The target is the Transcriptional regulator TetR C-terminal Firmicutes type domain-containing protein from Dubosiella newyorkensis.

Target sequence: MESMMTYESNQKMIAKMTELYGLDTENCKDILMRSCLFLLGIGTMICENHFSYTDEQISQMMKQTVADLVQGAKRRSI

Starting nanobody, numbered sequentially along the chain: DVQLVESGGGLVQPGGSLRLSCAASESIDDILVLAWYRQGPGEQRELVAVITFFDQTAYADSVKGRFTISRDNAKNMVYLLMSNLRPEDTAVYYCNRFLGGPWGQGTQVTVSS

Structure prediction before any mutation:
């Protein structure tokens, strides 16, 4: 079952990503899900006091992670 | 910048319940992770709960089973349902983006007999 988020919100975000990155909807859905899981993992570690990175370090990791996912998806989508 | 305004705090007895609300000035549809934090007297602000774009959640051990975070993108609202409240839950509660954004004034929750 998909997330309890509204279907419209999901579609709007995916449409923005396809326009921004030039990727098909399935790749953008995958990137969105991976991004959310990455952040959820960090949030869980912070909640359990197992995480020592600063907010700036986490933001930089997130930016790099998204860039890598997009670039990988572009290479696979030829 | 999205502004987030907290409300719903108050004085409750131990074992009581409250629902905190967080109203956003702009759409939260694009925000991947939203969070509630709290700051008790003389303490640092701590992360209490997070909720993702896909409604996945995580909670601090001290509130698991008692607190529930939710989001309503249609209303631009984030909620924290608190139940079985304890004196140690006394704090100013804030909502924000996970990893950033300006802090609001928060909403005071006081659990006292």

All structures and outcomes here are computed predictions, untested by experiment.

The L32D+Y59T+F98N substitutions sharply reduce predicted affinity relative to the starting design. Originally, binder L32 rests against target C36 and L39, F98 covers target I42, G43 and I46, and Y59 grazes target C47. The variant cannot be placed reliably, probably because two hydrophobic side chains turn charged or polar against a nonpolar helix face.

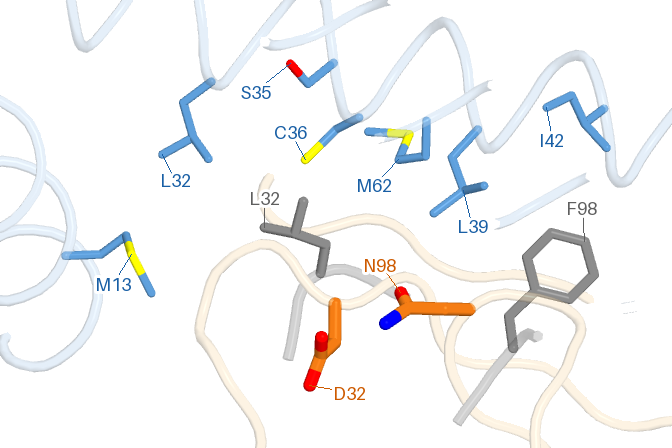
F98N and L32D near target C36, L39 and I42, with old side chains gray, new ones orange and target residues blue. Each close-up shows one of several predicted models, with close polar atoms joined by dashes; some don't hold up in repeat predictions, and the text doesn't count them.

Variant F98N+L99I is predicted to be affinity-lowering. It alters neighboring CDR3 residues, F98 on the target's I42 and I46 patch and L99 against target I58, and its binding mode is uncertain. Losing the aromatic ring is a plausible cause, though the branching of isoleucine may also matter.

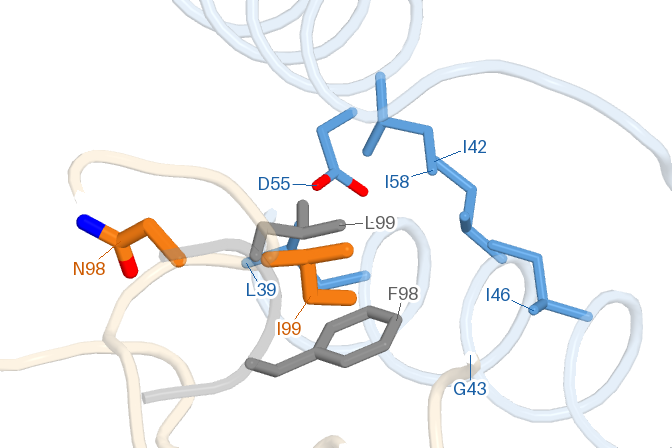
L99I and F98N beside target I42, I46 and I58.

With D29A+D30Q+A58N installed, the nanobody is expected to be a far inferior binder. In the starting design, D29 hydrogen-bonds to target S9, D30 meets target M13 and forms a salt bridge with K16, and A58 sits against target T44. No dependable pose emerges, but alanine lacks a hydrogen-bonding side chain and glutamine lacks the charge for a salt bridge.

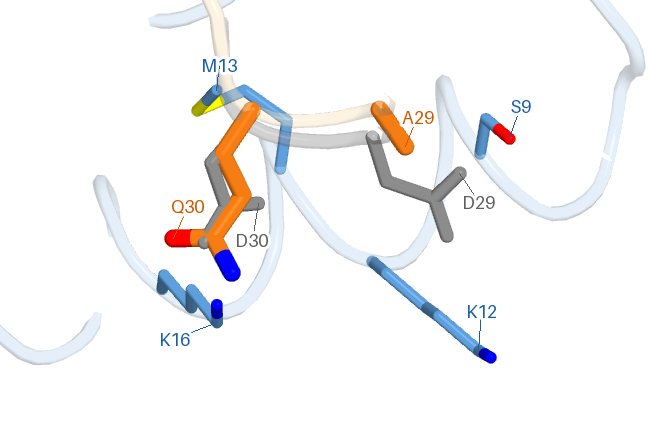
D30Q and D29A, laid onto the earlier design's pose, near target S9, M13 and K16.

The L32F+D55E+F98L variant is dropped, as it is predicted to bind worse. Binder D55 has no stable contact to lose, whereas binder L32 and F98 line the target helix from C36 to I46. The new pose is unresolved. Both contact residues stay hydrophobic, which suggests that shape matters too.

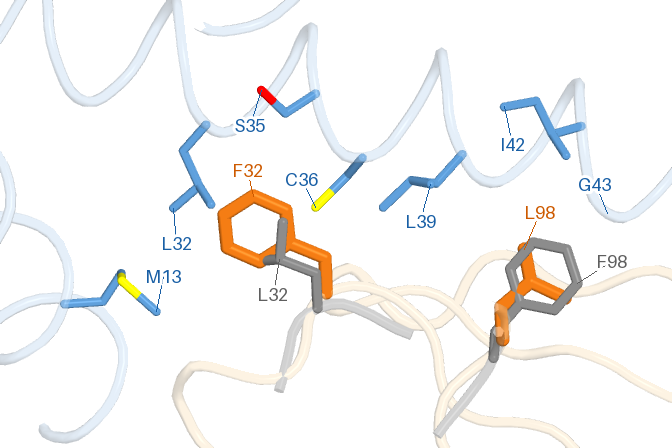
L32F and F98L along target C36, L39 and I42.

D29T+T52M, placed in the best design so far, still the starting one, shifts modelled binding very unfavorably. Binder D29 bonds to target S9 beforehand, and T52 in CDR2 fits against target C36 and L40. Methionine may be too long for that space, although there is no trustworthy pose to show it.

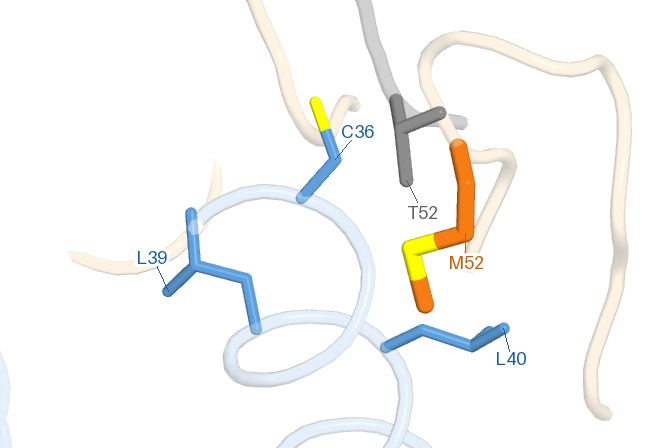
T52M facing target C36, L39 and L40.

Variant V33A+F54L gives a predicted affinity gain and becomes the best design so far. Binder A33 keeps the contact with target L39, while L54 retains target M33 and C36 but leaves target L32. Elsewhere, binder D29 loses its hydrogen bond to target S9, and binder L32 loses target C36. These losses do not explain the gain.

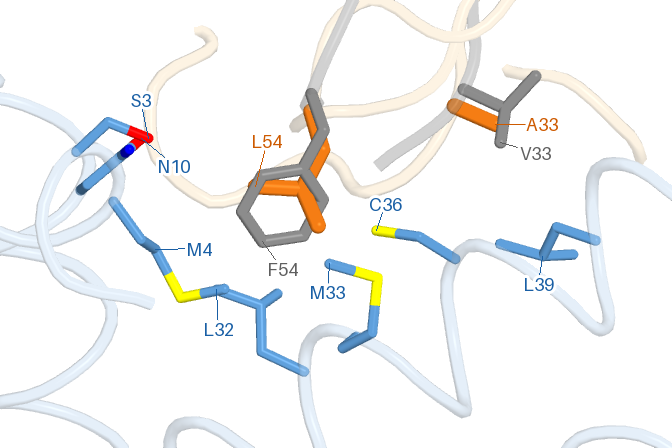
F54L and V33A near target M33, C36 and L39.

The V50H+F98I substitutions greatly reduce predicted affinity. Binder V50 only brushes target G43, while F98 now spans target L39, I42, G43 and I46. The variant has no clear placement. Histidine may crowd the helix with a polar ring, and isoleucine may cover less of the patch than phenylalanine.

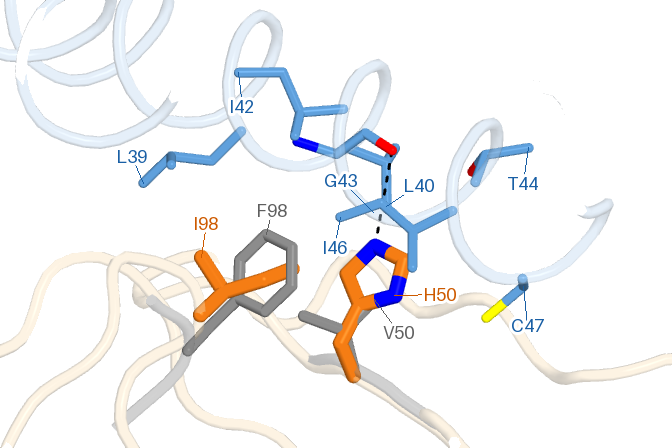
F98I and V50H around target I42, G43 and I46.

Variant D29S+T52Y is computed to be strongly affinity-lowering. Binder D29 by now only skims target S9, K12 and M13, so suspicion falls on putting a bulky ring where T52 meets target C36 and L40. Crowding would also fit the T52M result, but neither design yields a reliable pose or isolates the substitution.

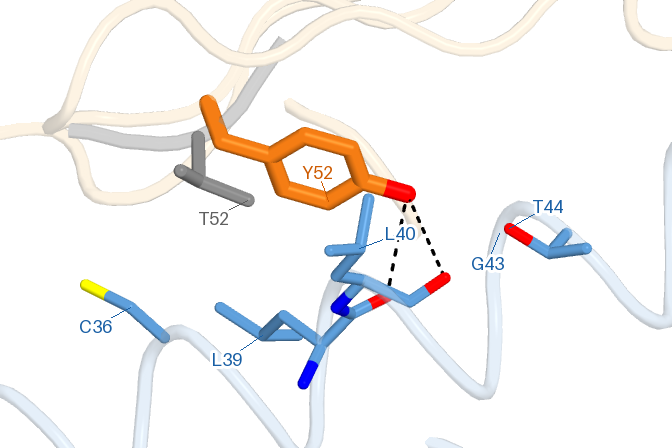
T52Y beside target C36, L39 and L40.

With L32N+L54M installed, the nanobody is predicted to be a much poorer binder. The two binder leucines supply nonpolar contacts, L32 to target L39 and L54 to target M33 and C36. Their replacements cannot be located with confidence. Asparagine seems ill suited to facing a leucine, and flexible methionine may add to the cost.

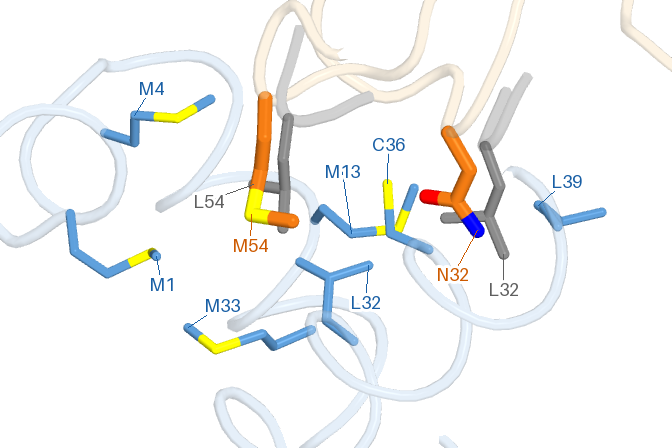
L54M and L32N near target M33, C36 and L39.

The L32Y+L54E variant is discarded, with far worse predicted binding. The same leucines are replaced, and again the pose is uncertain. Glutamate would bring a charge against target M33 and C36, while tyrosine may be too large beside target L39.

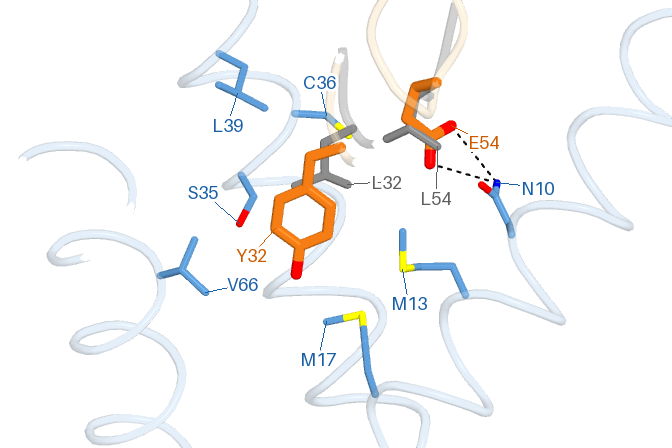
L32Y and L54E with target M13, C36 and L39.

F53L+D55G+Q56M, placed in the best design so far, shifts predicted binding favorably and is carried forward. Binder Q56 reaches only target L40, whereas M56 lies across C36, L37 and L40, a nonpolar surface that suits methionine. Binder L53 keeps target M13 but gives up S9, N10 and L32, and binder A33 loses target L39. Binder position 55 makes no lasting contact either way. The wider reach of M56 may outweigh the losses, though it is not tested alone.

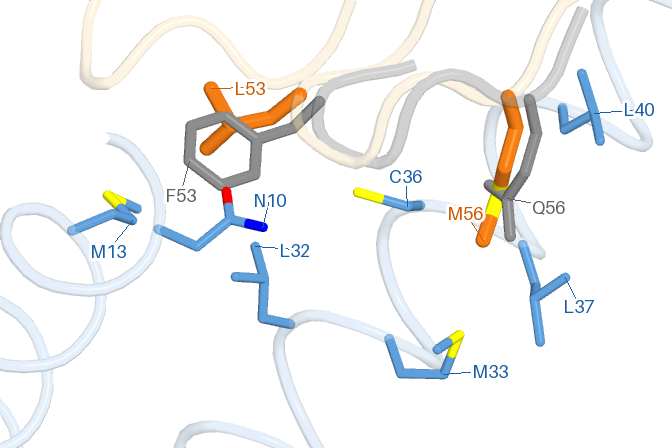
F53L and Q56M near target M13, C36, L37 and L40.

Variant M56I+Y59M gives a large predicted affinity loss. Binder I56 holds target L40 but no longer reaches C36 or L37, while position 59 just grazes target C47 before and after. This suggests that position 56 benefits from the length of methionine, which branched isoleucine cannot match.

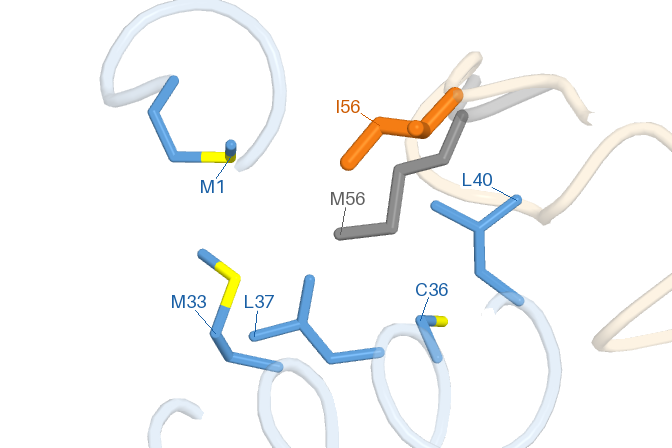
M56I beside target C36, L37 and L40.

The L53A+A58V+L99W substitutions greatly enhance predicted affinity, giving a new best design so far. Where binder L99 meets only target I58, the broad ring of W99 also covers S59 and M62. Binder V58 adds target L40, G43 and C47 to the T44 contact, and A53 trades target M13 for a backbone hydrogen bond to N10. Binder L32, A33 and F98 also gain target M62, L39 and I58, respectively. Fuller hydrophobic packing probably helps, but no single substitution can take the credit.

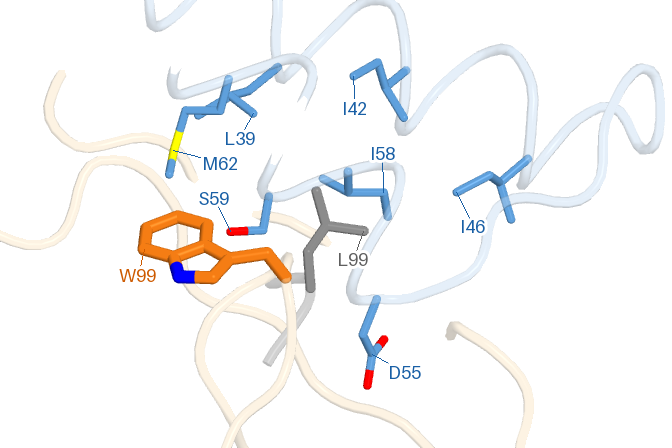
L99W against target I58, S59 and M62.

Variant L54F+V58A is predicted to be roughly affinity-preserving and is not adopted. Binder F54 keeps the leucine's contacts with target Y7, L32, M33 and C36 and adds T6, but loses a backbone hydrogen bond with target M5. Binder A58 retreats to target T44, and M56 loses target M33. Either the changes offset each other, or both positions tolerate either residue.

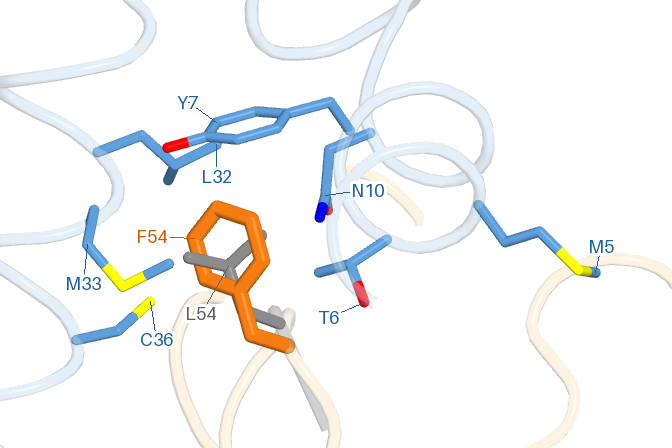
L54F among target M5, T6, Y7 and M33.

With D30R+L32Y+G100N installed, the nanobody is expected to bind far more weakly. Beforehand, binder D30 pairs with target K16, binder L32 nestles among target M13, L39 and M62, and G100 lightly touches target D55. No convincing pose results. Arginine would plausibly repel the lysine, and tyrosine may overfill the leucine's site.

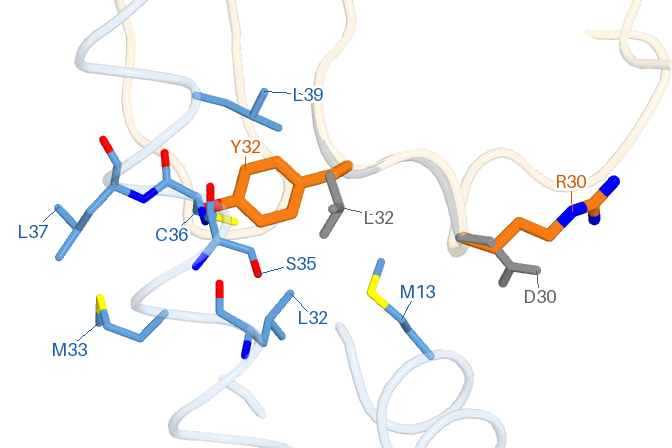
L32Y and D30R, laid onto the earlier design's pose, near target M13, C36 and L39.

The T52W+W99E variant is dropped, with much worse computed binding. Its placement is uncertain, but both substitutions look costly. Tryptophan is large for the space binder T52 occupies by target C36 and L40, and glutamate puts a charge where W99 covers target I58, S59 and M62.

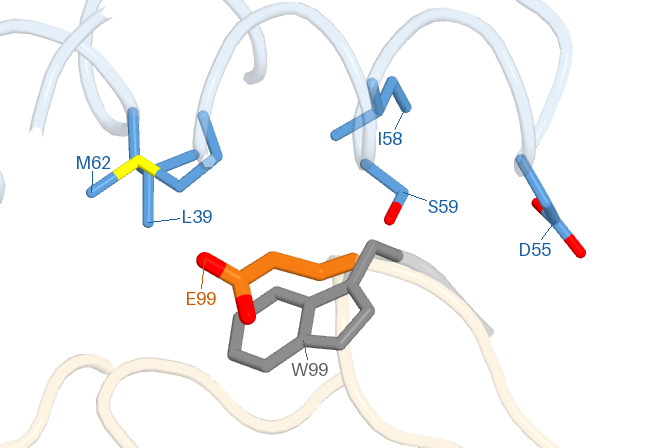
W99E near target I58, S59 and M62.

The best design overall carries V33A+F53A+F54L+D55G+Q56M+A58V+L99W. It has a confidently modelled interface and is predicted to bind far better than the starting nanobody.

Final sequence: DVQLVESGGGLVQPGGSLRLSCAASESIDDILALAWYRQGPGEQRELVAVITALGMTVYADSVKGRFTISRDNAKNMVYLLMSNLRPEDTAVYYCNRFWGGPWGQGTQVTVSS

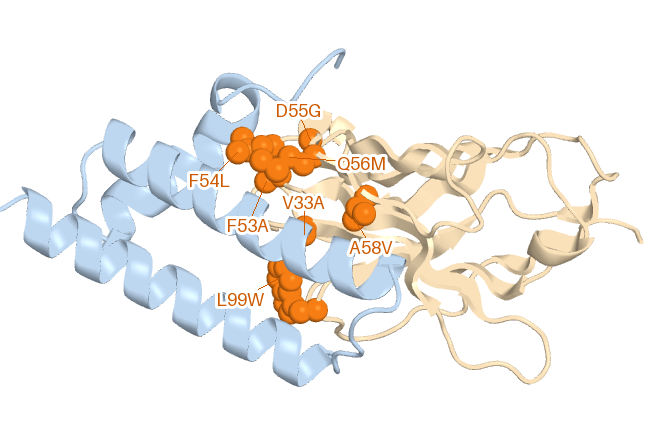
The final complex, with the target pale blue, the binder pale orange and side chains that differ from the start as orange spheres.

The predictions favor a binder that covers this target's nonpolar helix faces with closely sized hydrophobic side chains, although every preference is inferred from combined substitutions. In CDR3, that means aromatic rings: F98 over target L39, I42, G43 and I46, and W99 over target I58, S59 and M62. In CDR2, it means compact T52 against target C36 and L40, and long, flexible M56 reaching target M33, C36, L37 and L40. Small A53 suffices for a backbone bond to target N10, and binder positions 54 and 58 do about equally well as leucine with valine or phenylalanine with alanine. In CDR1, the predictions favor leucine at 32, with acidic D29 and D30 pairing with target K12 and K16. Framework L47, never varied, rests on target I46 and C47.

Designs are predicted to fare worse when they enlarge binder position 52, replace F98, make position 32 polar or aromatic, shorten M56 to isoleucine, remove the negative charge at 30, or put glutamate at 54 or 99.